Researcher: The target is a PqqD family protein, with this sequence: MSKVVDITDKLNFEESPKLVIRGELYTVNDSAEAMLKMMAYFDDQPTAKTVVEVYEILFSEEDRNRINALKLNFQDLTTIIKAAMDLVRGADDDEESPS

The starting minibinder is: QRERERRRRLRSFFSRRTFLRQKLYILKALREALREMMEANGSDEEGEEFERELDREIEELEREMQQ

Backbone model:
Amino acid sequence: MSKVVDITDKLNFEESPKLVIRGELYTVNDSAEAMLKMMAYFDDQPTAKTVVEVYEILFSEEDRNRINALKLNFQDLTTIIKAAMDLVRGADDDEESPS
Amino acid sequence: QRERERRRRLRSFFSRRTFLRQKLYILKALREALREMMEANGSDEEGEEFERELDREIEELEREMQQ
């Protein structure tokens, strides 16, 4: 018999944030795995290829297909990536939150 | 309850610094991509204004990280 430990009460279980674009929802990947993947780039020089890699980390393939179908220009794509990063940053993580 | 609050504070502290570094890195990558596109397609006023906006955001983040 393998040992089984239930650690549910030790976890926080936060929902992933979402962006709205023209009424549609897109889920931003704010998991620890996503953050660790992006941290792997801290020592490299940022390049245009980095933008593609970050986009692939932040959004699922399904959501990327829907975003790409909008045929946005680079400025719009940058806006989406910046908004996604702000959601990952947790704009609501102020220390003085009342609850 | 104190352990939950302690874990939340530790996660928030590391997450904030990590996010600032990640955001800064990603903004720099976006600036490089913009520069490559303007070099390939020619610059225009919209592209140059957007580059200045990225520069300003990068500078603001760099100042924030020094605090």

Modeller: All structures and binding changes here are computed predictions, not measurements.

Researcher: Suppose the binder gets R21→N, L30→A and E57→D. R21 touches target F42, L30 sits among target V51, F74, T78 and I81, and E57 pairs with target K82. What happens to binding?

Modeller: It is predicted to weaken, so the starting design remains the baseline. N21 and D57 keep their partners, but A30 reaches only target F74, which binder L34 no longer touches. Lost hydrophobic packing is the likely cost.

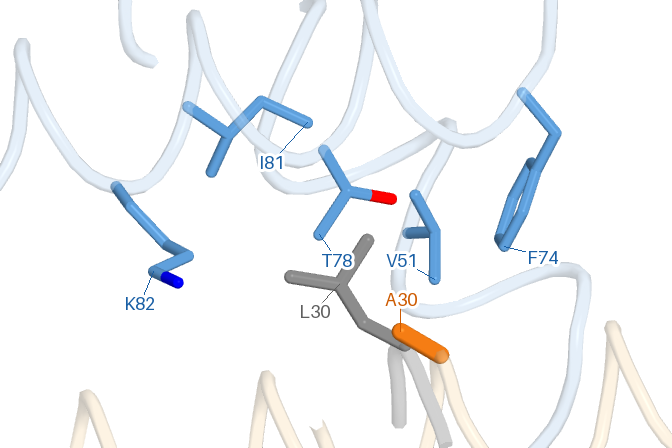
L30→A beside target V51, F74, T78 and I81, with the old side chain gray, the new one orange and target residues blue. Only one of the repeated predictions is pictured each time, with dashes for its possible hydrogen bonds; the text goes by what most predictions agree on, which may be fewer bonds.

Researcher: Binder R11 pairs with target E14, Y25 hydrogen-bonds to the target backbone at Y41 and D44, and I26 touches target V54 and M85. Is binding less tight after R11→H, Y25→H and I26→L?

Modeller: No, it is modelled as about equally tight, and the baseline stays. The pose shifts, the links to target E14 and D44 disappear, and L26 adds target I81. Those links may be dispensable, or the new packing may compensate.

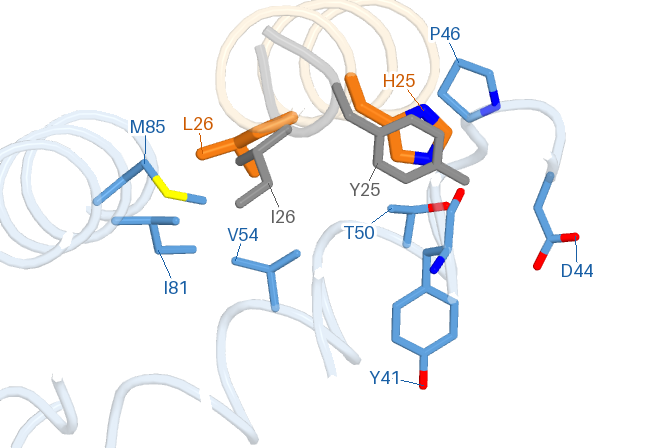
Y25→H and I26→L near target Y41, D44, V54, I81 and M85.

Researcher: Tighter or looser after R7→K, F19→R, I26→L and L34→Y? R7 has no stable partner, F19 rests on target V88 and R89, I26 on target V54 and M85, and L34 on target F74.

Modeller: Looser, by prediction. R19 loses target V88 and puts a positive charge beside target R89, which may be unfavorable. Y34 still meets target F74, but could share the blame.

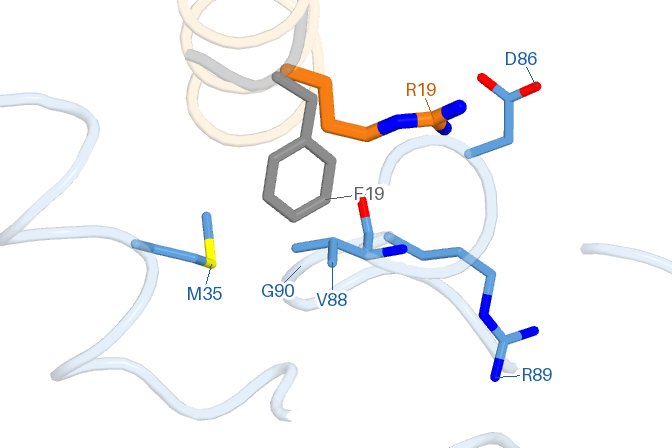
F19→R near target V88 and R89.

Researcher: Suppose we introduce R7→D, R9→Y, A33→M and E36→M. Neither arginine holds the target steadily, A33 nestles against target A48 and F74, and E36 grazes that same A48. What follows?

Modeller: Predicted binding weakens sharply, with no reliable pose. Methionine may be too large for the space at binder position 33, though this round cannot separate the mutations.

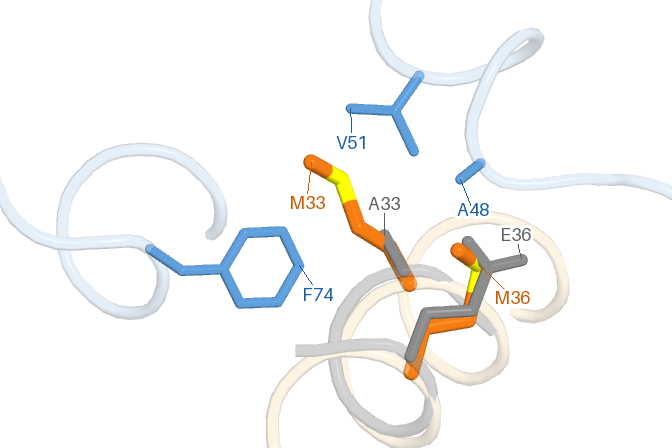
A33→M and E36→M near target A48, V51 and F74.

Researcher: Is the target held less tightly after R11→H, T18→K, K23→R and E53→F? R11 and K23 form salt bridges with target E14 and D86 respectively, T18 touches target M39, and E53 has no regular partner.

Modeller: Yes, far less tightly in the prediction, which settles on no dependable pose. Lysine beside the target's nonpolar M39 is one possible cause, but there are no contacts to judge by.

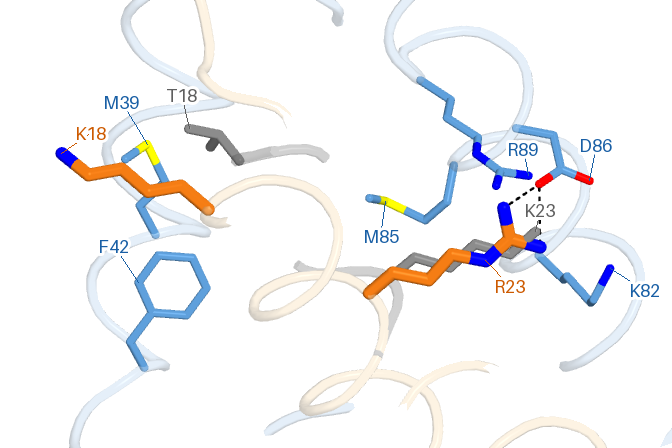
K23→R and T18→K near target M39, F42 and D86.

Researcher: Binder L30 fills the patch formed by target V51, F74, T78 and I81, while E32 lies against target T47. Tighter or looser with L30→A and E32→F?

Modeller: The computed binding is looser. F32 keeps target T47, while A30 again retains only target F74. Both rounds with this alanine suggest that the patch needs a larger hydrophobic side chain.

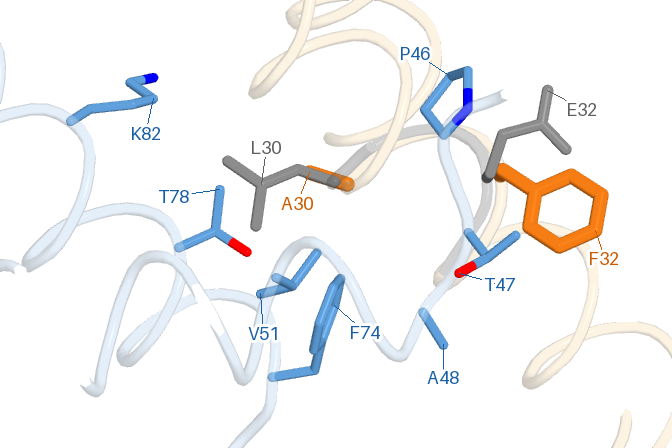
L30→A and E32→F near target T47, V51, F74 and T78.

Researcher: What if we make R8→V and L27→K? R8 makes no lasting contact, and L27 leans on target K82.

Modeller: Binding is expected to weaken. K27 sits close to the like charge of target K82, the pose shifts, and binder L30 loses target F74. Repulsion between the lysines is a plausible cause.

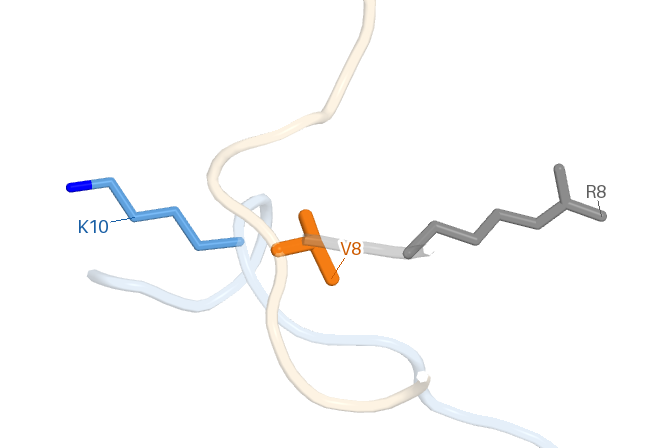
R8→V near target K10, with the old binder laid onto the new pose.

Researcher: Is binding less tight after R21→A, Y25→E, L30→Y and E57→Q? On the target, the old residues respectively meet F42, the stretch around Y41 to P46, the V51 patch and K82.

Modeller: Yes, the predicted loss is large, and no trustworthy pose emerges. Tyrosine may crowd the patch while the other mutations remove packing and a salt bridge, but their shares are unknown.

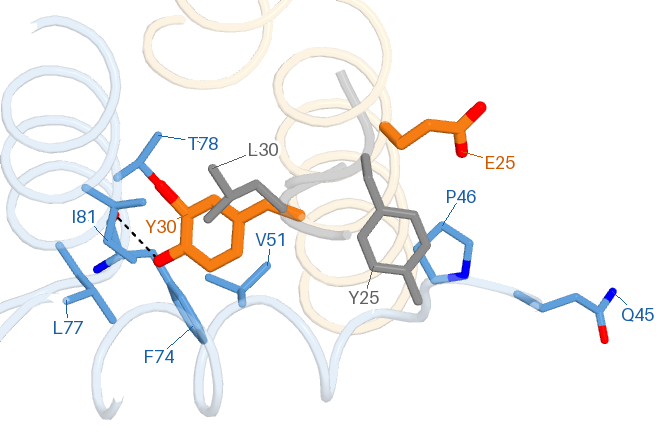
L30→Y and Y25→E near target P46, V51, F74 and I81.

Researcher: Tighter or looser after Y25→V and E64→M? Besides its backbone hydrogen bonds, Y25 lies against target Y41, D44, Q45, P46 and T50. E64 has no steady partner.

Modeller: Tighter, the model predicts, and both mutations enter the baseline. V25 gives up the hydrogen bonds and sits against target Y41 and F42, while M64 makes no stable contact. A compact hydrophobic group probably suits those rings, although valine is not tested alone.

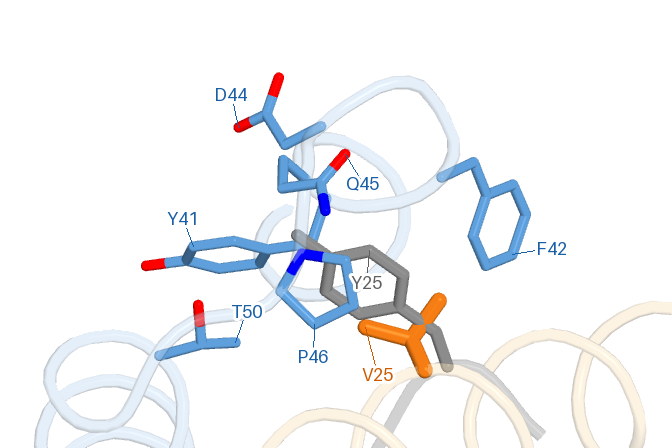
Y25→V near target Y41, F42, D44 and P46.

Researcher: Suppose we add R2→N, F19→Y, Q22→M and F50→L. R2 has no stable partner, and F19 touches target M35, V88 and R89. Q22 hydrogen-bonds to the target's M35 backbone and touches its M38 and F42, while F50 meets target F74, Q75 and T78. How does binding respond?

Modeller: It is predicted to improve, and all four carry forward. M22 lies among target M35, M38, M39, F42 and M85, a nonpolar cluster that plausibly prefers methionine to an amide. Y19 hydrogen-bonds to target D86, L50 keeps target F74 and Q75, and binder E53 gains a salt bridge with target K82. Any of these could contribute.

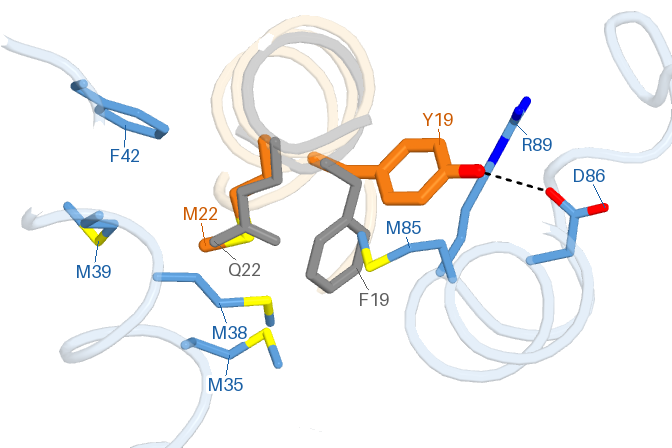
Q22→M and F19→Y near target M35, M38, M39, F42, M85 and D86.

Researcher: Is the target bound less tightly after Q1→N, F14→L and L27→H? Of these residues, only L27 has a steady contact, with target K82.

Modeller: No, more tightly in the model, making this the new baseline. L14 reaches target M35, perhaps extending the hydrophobic interface. H27 keeps target K82 and, being mostly neutral, would avoid lysine's repulsion. No single mutation can take the credit.

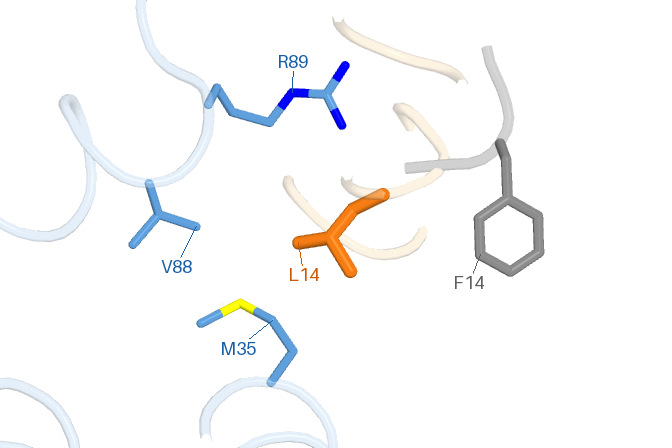
F14→L near target M35, V88 and R89, with the old binder laid onto the new pose.

Researcher: Binder R16 brushes target R89, L30 now touches target V51, T78 and I81, and E36 grazes target A48. Tighter or looser with R16→Y, L30→M and E36→D?

Modeller: Neither, really, in the prediction, so the baseline holds. Y16 rests on target R89, D36 stays marginal, and M30 trades target I81 for K82. Methionine seems a tolerable substitute for leucine here.

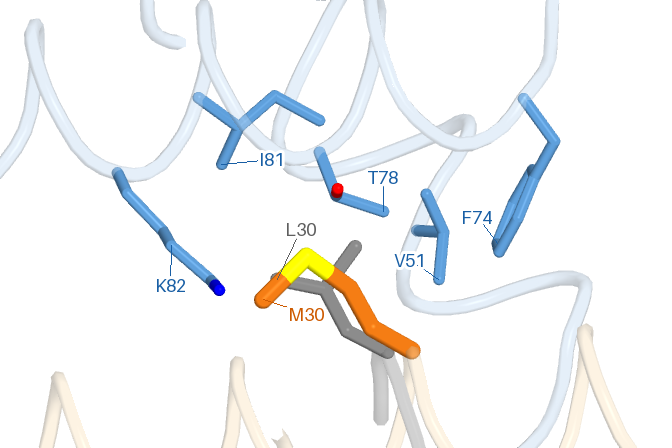
L30→M near target V51, T78, I81 and K82.

Researcher: What happens if we introduce V25→W and E36→L? V25 currently touches target F42, and E36 only skims target A48.

Modeller: Modelled binding weakens. L36 remains marginal, while W25 reaches target Y41, P46 and T50. Binder R21 loses its hydrogen bond to the target's F42 backbone, and binder M22 trades target M39 for M85. The bulky ring may disturb its neighbors.

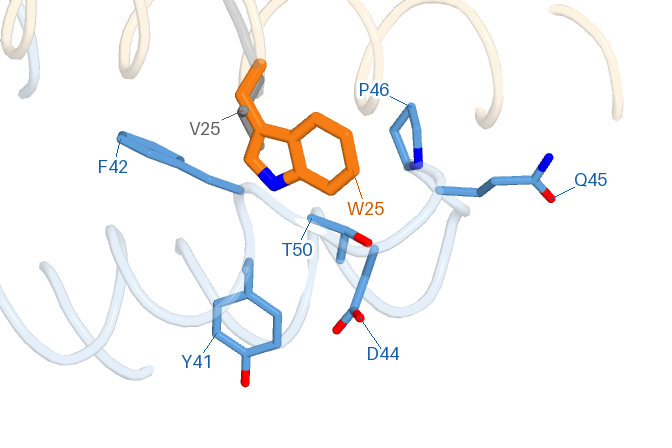
V25→W near target Y41, F42, P46 and T50.

Researcher: Is binding less tight after R6→K, R21→A and I26→K? R6 has no regular partner, R21 holds target F42 and forms a salt bridge with target D43, and I26 touches target V54 and M85.

Modeller: Yes, much less tight by prediction, with no credible pose. Burying a charge at position 26 and stripping away the arginine's interactions could both be costly.

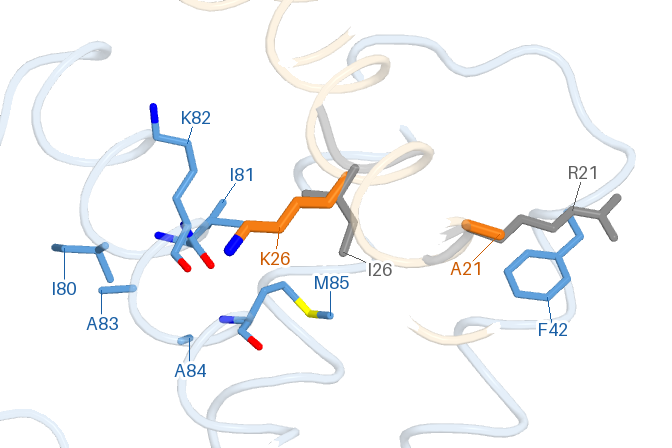
I26→K and R21→A near target F42, I81 and M85, with the variant laid onto the earlier design's pose.

Researcher: Tighter or looser after R9→K, L14→F, K28→R and L34→Y? R9 lacks a stable contact, while the others meet target M35, P46 and F74 respectively.

Modeller: Looser, as computed. The pose shifts, F14 touches target M35, L36 and M39, and R28 and Y34 keep their partners. These contacts do not explain the loss.

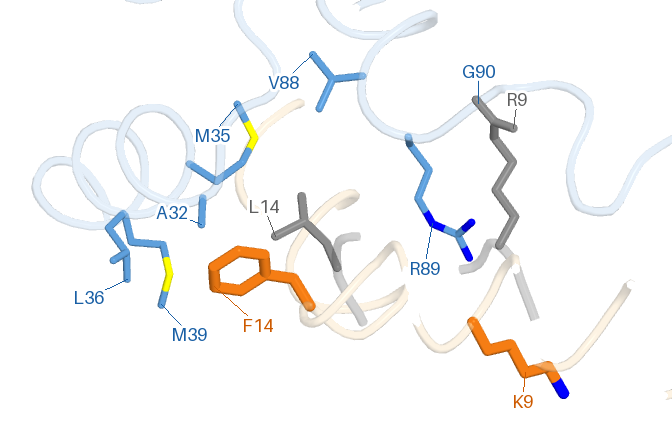
L14→F and R9→K, with target M35, L36 and M39.

Researcher: Suppose we make S15→D and M64→R. S15 hardly reaches target R89, and M64 has no steady partner. What changes?

Modeller: Predicted binding changes little, and neither mutation is kept. D15 still only grazes target R89 and R64 finds no partner, so both positions look peripheral.

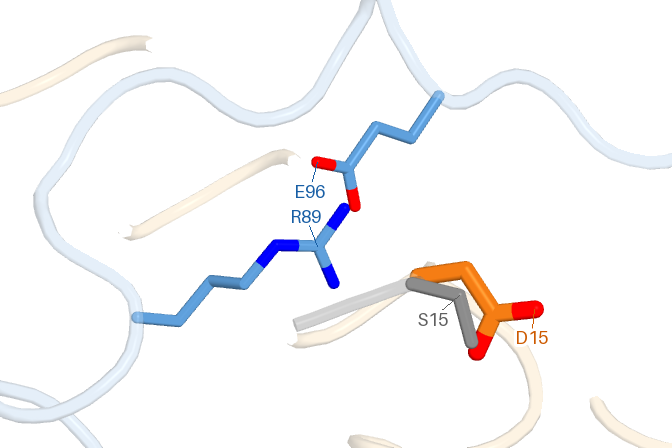
S15→D near target R89 and E96.

Researcher: Which design comes out best overall?

Modeller: The one carrying Q1→N, R2→N, F14→L, F19→Y, Q22→M, Y25→V, L27→H, F50→L and E64→M. Its interface is confidently modelled, and it is predicted to bind far better than the start. Its sequence is: NNERERRRRLRSFLSRRTYLRMKLVIHKALREALREMMEANGSDEEGEELERELDREIEELERMMQQ

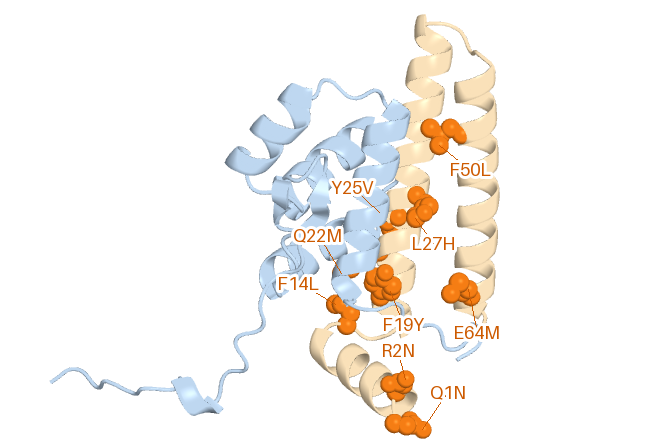
The final complex, with the target pale blue, the binder pale orange and side chains that differ from the start as orange spheres.

Researcher: What does this target want from a binder?

Modeller: The predictions favor a hydrophobic face on the binder's second helix. M22 fills the cluster around target M35, M38 and M39, compact V25 meets target F42, and I26 covers target V54 and M85. Leucine or methionine at binder position 30 reaches target V51 and T78. Binder A33, L34, M37 and L50 surround target F74, and binder L14 adds a contact with target M35.

Polar groups suit the edges. Binder Y19 ends up hydrogen-bonded to the target's M85 backbone, binder R21 and K23 pair with target D43 and D86, and binder E53 and E57 with target K82.

Because the mutations come in groups, the cautions are inferences. In the binder, the predictions argue against positive charge at 19, 26 or 27, alanine or tyrosine at 30, tryptophan at 25, a large side chain at 33, tyrosine at 34, and giving up R21.